Designing a minibinder against a putative esterase

The target is a putative esterase from Desulfovibrionaceae.

Target sequence: MATFVCVHGAFQGGWVWKRTAEALFPMGHRAYAPTLSGCGFHRHTMDKGLGLEAYVRDLTQFFEMEDLADVYLVAHSYSGIVGAGAMAAIMGRLSGTIYVEGIIPQPGKSFAGVGGEPFQAMLQSKLTDGWLVSPWEAGMFGVAGAPDEAWFMARVAPFPMAAFTDAAVGELVFPVKRHYVRCAKNPNPMFVAMADRAKFLGFAMHSIDSGHCPQITVPVELARVLATIVDKKNGEAKAQ

Starting binder sequence: GIVSKDEAKKQIRELFKEMFPDVSEEELDEFEEKHLDLGDVPEKDLAEVMYQYYILFTAFLRDRRAR

Structure prediction before any mutation:
């Protein structure tokens, strides 16, 4: 049995992991899917003061309050930055980290900085009230045409610009085994570069035949990838 | 308002030249012919459409130049 803590990306909530968690359960695994402040069922608390520091606190406090140990942290997209910021506080509770198209931060760089000028222009064009970014279209999430596209798009919600512009915090350290799952159908250069960066940094590399959100497009296959990763005998044999 | 498809194509081409200073006219023309398929665009959506084409063009250049 392995315990996963699955952290959602921008515009989402713990709800995005629903189908993956359901698939992991009969495999004999437990999955937690915390919802960051202002997201998902917390959206009534969305506030212009929310940004990276709040999300790092959410994750740190979640591990503490649930008294978690021997956890595989699963970080999707934006939440790679959140996980890195929390790492010093939570690393003693981890057995491994799994970045599912996660951002591996660079010191002092924001998500917007990693994305570059065209990404920044797109964020700015979706800004409302000076601080709140409207969700992208289904294609940008890689869920267009998926059976659960409508279900997903009905649940995405605005996210603070500060989340995108706050610089990554904490030292970039790898105190436990580290894994990267590349979404092979996502052509976005930001995530292609992140997979290359993960390989350079010595992450164990995995692939899934999906766009950016395998939790929606191929949730059962994602659960199988996660389960295979926690079987260290299989993972170690392939890495050698 | 609405941005005409011709104006949107023009702005997209200008973005590619800015982001890829070494891009050739042949590369731009080939991408427009094979991959650029858009109509008139609501002004509020233009930046997202341009970003989507930027993603596609980056992948196109990477593939084409690797051959």
């Amino acid at each position: 049995m392995a315990t996963f803590v699955c952290v959602h990306g921008a515009f989402q909530g713990g709800w995005v992991w629903k189908r993956t968690a359901e698939a992991l359960f009969p495999m004999g695994h437990r999955a937690y899917a915390p919802t960051l402040s202002g997201c998902g069922f917390h959206r009534h608390t969305m506030d212009k003061g929310l940004g990276l520091e709040a999300y790092v606190r959410d994750l740190t406090q979640f591990f503490e309050m649930e008294d978690l140990a021997d956890v595989y942290l699963v970080a999707h997209s934006y939440s790679g930055i959140v996980g890195a910021g929390a790492m010093a506080a939570i690393m003693g509770r981890l057995s491994g980290t799994i970045y599912v198209e996660g951002i591996i931060p660079q010191p002092g760089k924001s998500f917007a900085g990693v994305g570059g000028e065209p990404f920044q222009a797109m964020l700015q064009s979706k800004l409302t009230d000076g601080w709140l970014v409207s969700p992208w279209e289904a294609g940008m999430f890689g869920v267009a045409g998926a059976p659960d596209e409508a279900w997903f798009m009905a649940r995405v919600a605005p996210f603070p610009m500060a989340a995108f512009t706050d610089a990554a915090v904490g030292e970039l350290v790898f105190p436990v085994k580290r894994h990267y799952v590349r979404c092979a159908k996502n052509p976005n250069p930001m995530f292609v570069a992140m997979a290359d960066r993960a390989k350079f940094l010595g992450f164990a590399m995995h692939s899934i035949d999906s766009g950016h959100c395998p939790q929606i497009t191929v949730p059962v296959e994602l659960a199988r990838v996660l389960a295979t990763i926690v079987d260290k005998k299989n993972g170690e044999a392939k890495a050698q | 308002g609405i941005v005409s498809k011709d104006e949107a194509k023009k702005q997209i081409r200008e973005l590619f030249k800015e982001m890829f200073p070494d891009v050739s006219e042949e590369e731009l023309d080939e991408f427009e012919e094979k991959h650029l398929d858009l109509g008139d665009v609501p002004e509020k959506d233009l930046a997202e459409v341009m970003y989507q084409y930027y993603i596609l063009f980056t992948a196109f250049l990477r593939d084409r130049r690797a051959r």

Every structure and binding outcome here is a computational estimate, and none has been measured.

1. We begin with L15F/M19R, which seems to hurt predicted binding relative to the starting design. In the binder's first helix, Met19 rests against target Pro118 and Leu15 just grazes it. The variant cannot be placed on the target with confidence. A charged arginine may suit the nonpolar proline ring poorly, but we cannot separate the two mutations. We keep the starting design.

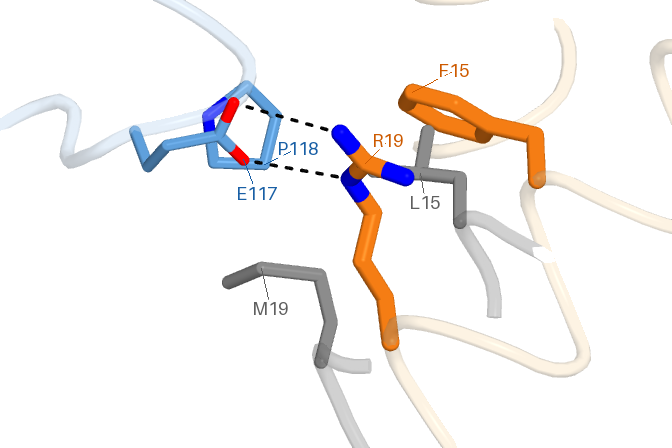
L15F/M19R near target Glu117 and Pro118, with old side chains in gray, new ones in orange and target residues in blue. Each close-up shows one of several predicted models, with close polar atoms joined by dashes; the text follows the consensus of the predictions, so the two can differ.

2. With Y51W, the predicted interface is likely worse than that of the best design so far. Binder Tyr51, in the third helix, lies against target Pro118, Phe119, Met122 and Met140 and hydrogen-bonds to target Asn188. Tryptophan yields no reliable pose, perhaps because its double ring is too bulky for this hydrophobic patch.

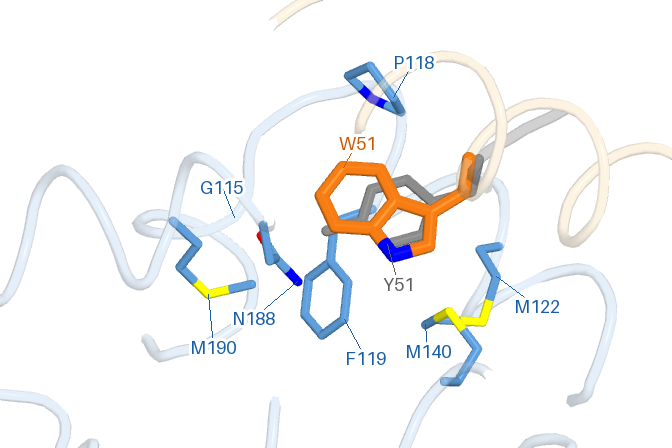
Y51W among target Pro118, Phe119, Met122, Met140 and Asn188.

3. If E18L is tested, it is expected to come out level with the best design so far. Binder Glu18, in the first helix, sits near another negative charge, target Glu117. Leucine removes that pairing but makes no lasting contact, and binder Ile55 loses touch with target Met140. These effects may cancel, and we leave the mutation behind.

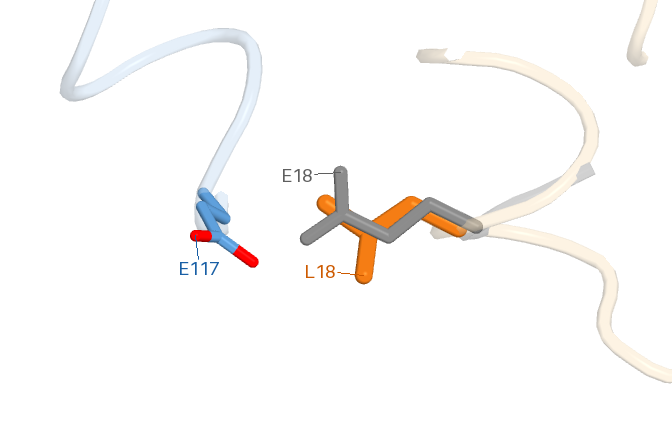
E18L beside target Glu117.

4. Y51L seems to hurt predicted binding badly. Where the binder's tyrosine spans four nonpolar target residues and reaches Asn188, leucine gives no dependable placement. It is hydrophobic too, so its shorter, branched shape is a plausible cause.

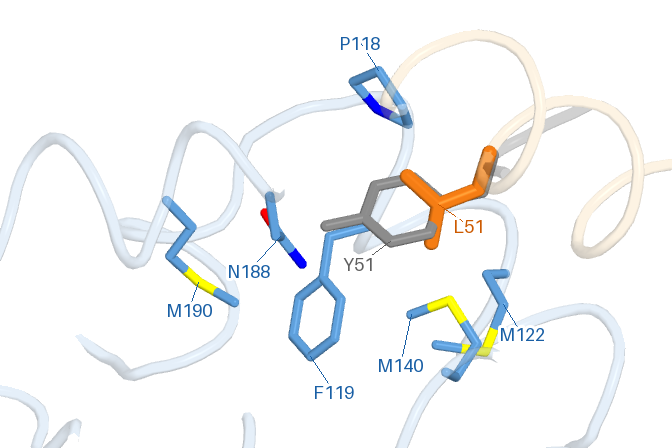
Y51L with target Pro118, Phe119, Met122, Met140 and Asn188.

5. For E18K/A47P, the modelled interface is likely better than that of the best design so far. Binder Lys18 turns the like-charge pairing with target Glu117 into a salt bridge. In the third helix, binder Ala47 only brushes target Ala121, Met122 and Ser125, whereas proline settles against Ser125. Neighbouring binder Glu48 also gains packing against target Lys126. Either mutation could be responsible, and we carry both forward.

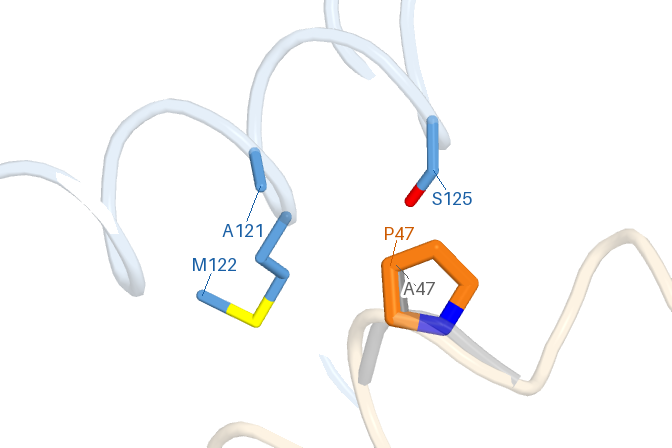
A47P beside target Ala121, Met122 and Ser125.

6. Put to the test, P47E/Q52L is predicted to fall far behind the best design so far. It replaces binder Pro47, which meets target Ser125, and third-helix Gln52, which meets target Met140. No trustworthy pose emerges, so the contacts cannot tell us which mutation does the damage.

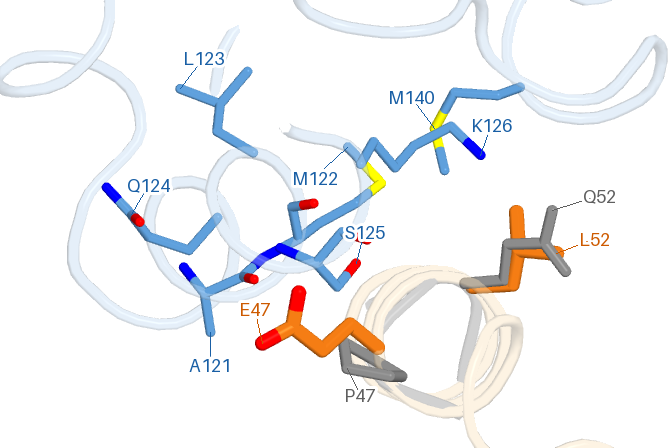
P47E/Q52L laid onto the earlier design's pose, near target Met122, Ser125, Lys126 and Met140.

7. D63E seems not to matter for predicted binding. Neither aspartate nor glutamate at this third-helix position keeps a contact with the target, and the charge is unchanged, which probably explains the tie. The binder retains Asp63.

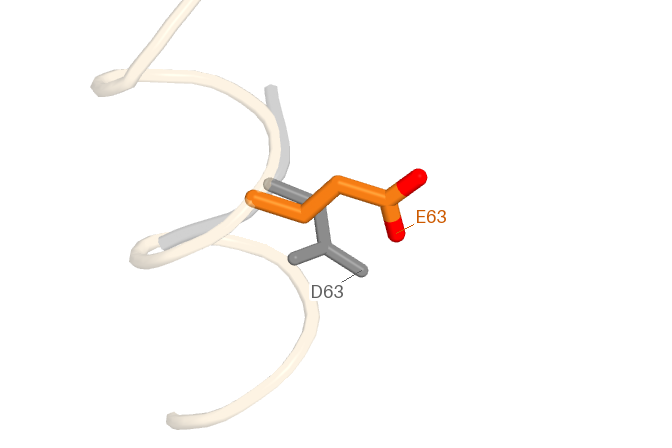
D63E, with no target residue close enough to draw.

8. The computed interface for M19Y/Y51I is likely far worse than that of the best design so far. Binder Met19 and Tyr51 both touch target Pro118, and with both replaced the pose is uncertain. Isoleucine may share leucine's shortcomings at position 51, though the larger residue at 19 could contribute.

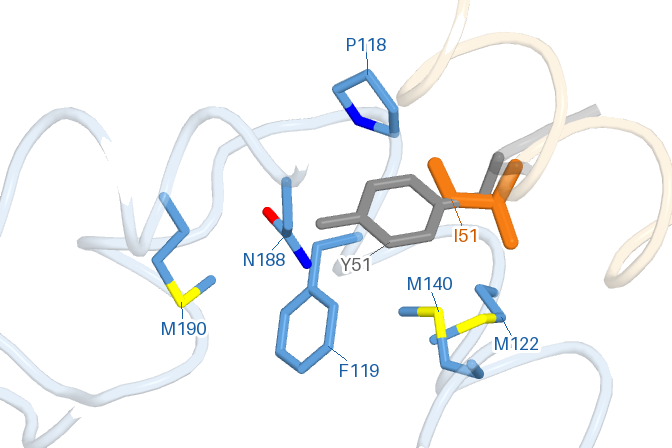
Y51I among target Pro118, Phe119, Met122, Met140 and Asn188.

9. If Q52K is tested, it is expected to come out ahead of the best design so far. Binder Gln52 leans on target Met140, while lysine only skims Met140 and target Glu137. Such light contact hardly explains the gain, although a positive charge near Glu137 may be favorable even without a salt bridge. We carry Lys52 forward.

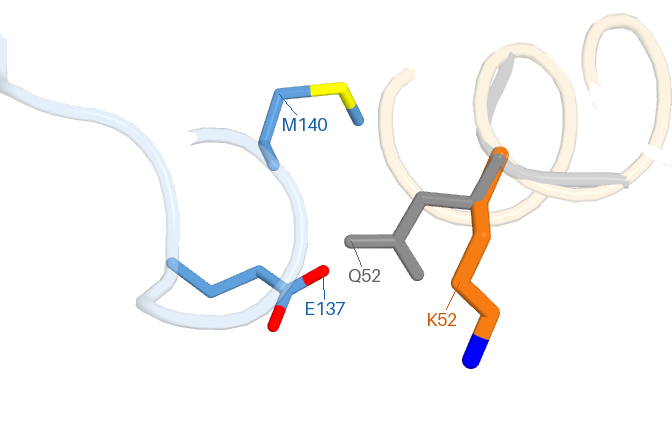
Q52K near target Glu137 and Met140.

10. Y51L/I55M seems to weaken predicted binding greatly. Binder Ile55, one helical turn beyond Tyr51, nestles against the target loop at Pro187, Asn188 and Pro189. The double variant finds no convincing pose. Since Y51L alone is already very costly, we learn little about methionine at 55.

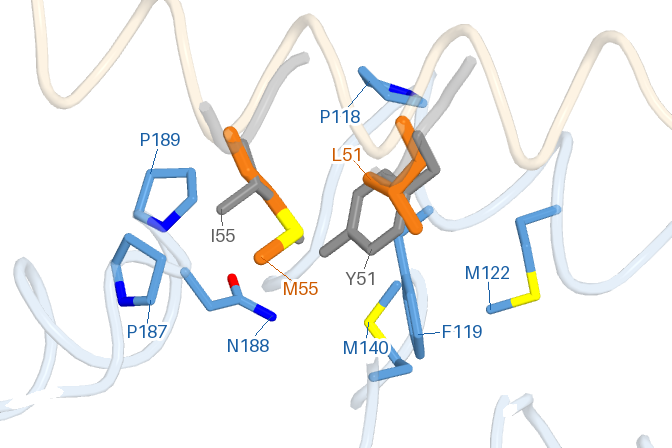
Y51L/I55M with target Phe119, Met122, Met140 and Pro187 through Pro189.

11. With Y51M, the predicted interface is likely on a par with that of the best design so far. The binder's methionine still touches target Pro118, Phe119, Met122 and Met140, but gives up the hydrogen bond to Asn188. This suggests that covering the patch matters more than that bond or an aromatic ring, and that a flexible chain fits where leucine and tryptophan do not. With no gain, Tyr51 stays.

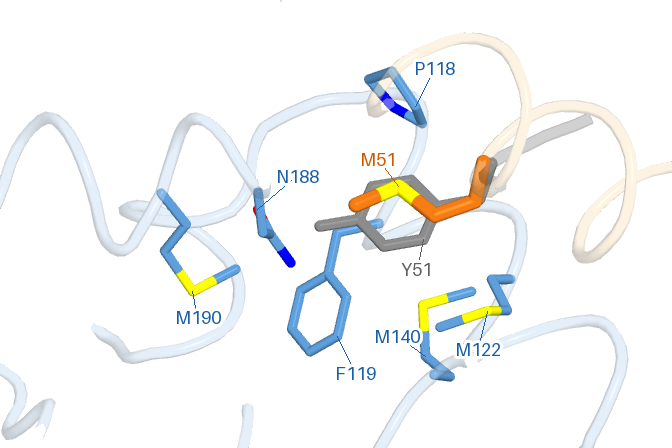
Y51M among target Pro118, Phe119, Met122, Met140 and Asn188.

12. In a test, T58S is predicted to finish ahead of the best design so far. Threonine and serine at this third-helix position both contact target Pro189. Elsewhere, binder Arg62 gains a hydrogen bond to the backbone of target Pro187, while binder Glu48 loses its contact with target Trp136 and its hydrogen bond to the Glu137 backbone. Removing a methyl group may let the helix settle differently against the loop. We keep Ser58.

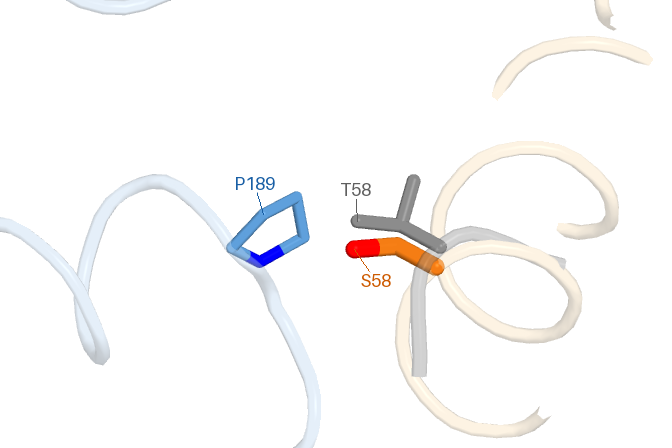
T58S beside target Pro189.

13. E48R seems to hurt predicted binding. Binder Glu48 lies against target Met122 and Lys126 and forms a salt bridge with that lysine, though it is also near the negative target Glu137. Arginine bridges to Glu137 instead and loses the other contacts, apparently a poor exchange.

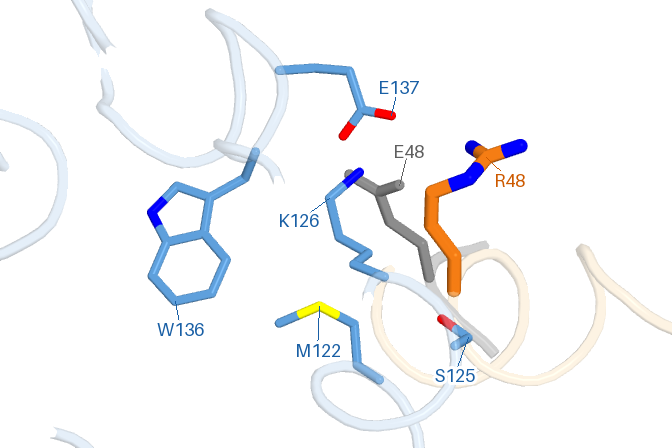
E48R near target Met122, Lys126 and Glu137.

14. For Y54E, the modelled interface is likely much worse than that of the best design so far. Binder Tyr54, in the third helix, touches both target Pro118 and Pro189, whereas glutamate reaches only Pro118. Aromatic rings stack well against prolines, so the cost probably comes from losing that broad face and placing a charge beside nonpolar surface.

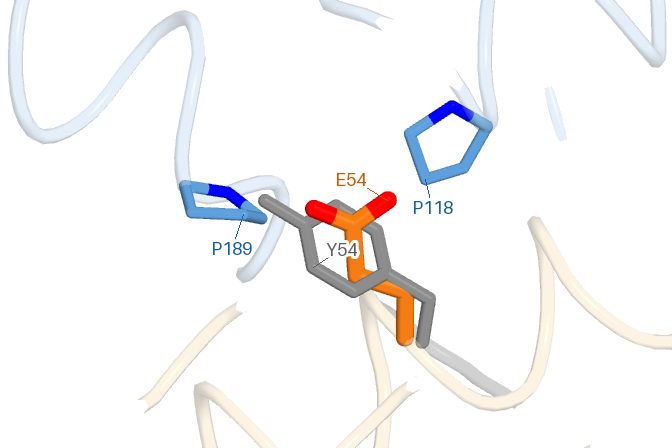
Y54E with target Pro118 and Pro189.

15. If E48L is tested, it is expected to draw level with the best design so far. The binder's leucine keeps the contact with target Met122, while losing both the salt bridge to target Lys126 and the like-charge pairing with target Glu137. Binder Lys52 now bridges to Glu137, which may compensate. We stay with Glu48.

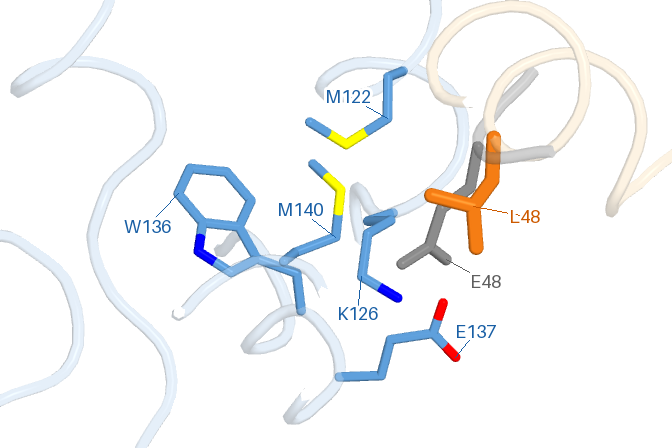
E48L near target Met122, Lys126, Glu137 and Met140.

16. I55F seems to damage predicted binding severely. Binder Ile55 fits against target Met140, Pro187, Asn188 and Pro189, and phenylalanine keeps only the first two. Binder Arg62 also loses its hydrogen bond to the Pro187 backbone. The larger ring may be holding the helix away from the loop.

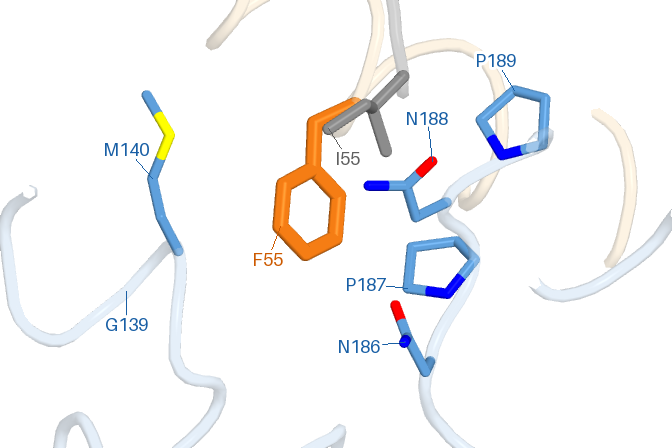
I55F beside target Met140, Pro187, Asn188 and Pro189.

17. The computed interface for E48K is likely far worse than that of the best design so far. Like arginine, the binder's lysine bridges to target Glu137 and gives up the Met122 packing and the Lys126 salt bridge. It also puts its positive charge close to target Lys126, which may explain the larger penalty.

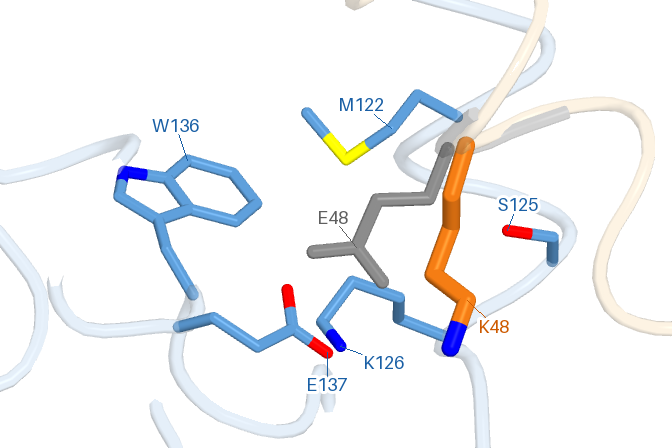
E48K near target Met122, Lys126 and Glu137.

The best design overall carries E18K/A47P/Q52K/T58S. It is predicted to bind far better than the starting design, and its interface is modelled with confidence.

Final binder sequence: GIVSKDEAKKQIRELFKKMFPDVSEEELDEFEEKHLDLGDVPEKDLPEVMYKYYILFSAFLRDRRAR

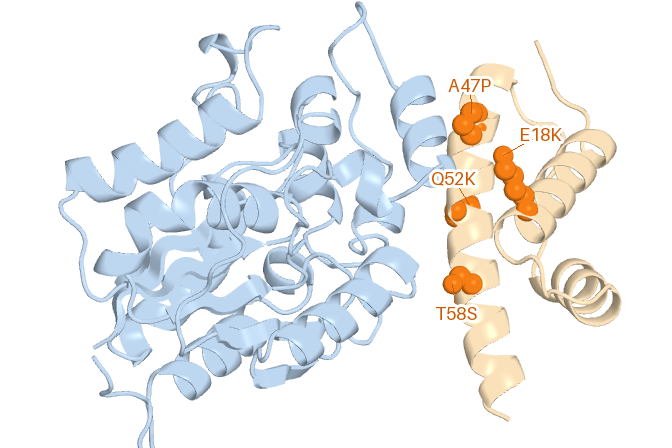
The whole final complex, with the target in pale blue, the binder in pale orange and side chains that differ from the start as orange spheres.

So what does this target want? The predictions favor a closely fitted hydrophobic centre on the binder's third helix. Position 51 takes tyrosine or methionine to cover target Pro118, Phe119, Met122 and Met140. Binder Tyr54 spans target Pro118 and Pro189, and binder Ile55 fits against target Met140 and the loop from Pro187 to Pro189. From the first helix, binder Leu15 and Met19 add nonpolar contact with Pro118.

Around that centre, the predictions favor a small serine at binder position 58, with Arg62 reaching the backbone of target Pro187, and a lysine at 52 near target Glu137. They also favor, as a pair, binder Lys18 facing target Glu117 and binder Pro47 against target Ala121 and Ser125. Binder position 48 accepts glutamate or leucine, both of which keep contact with target Met122.

On the binder, the predictions argue against a positive charge at 48, leucine or tryptophan at 51, glutamate at 54 and phenylalanine at 55. Shape appears to matter as much as hydrophobicity, and a new salt bridge has to be weighed against the contacts it displaces.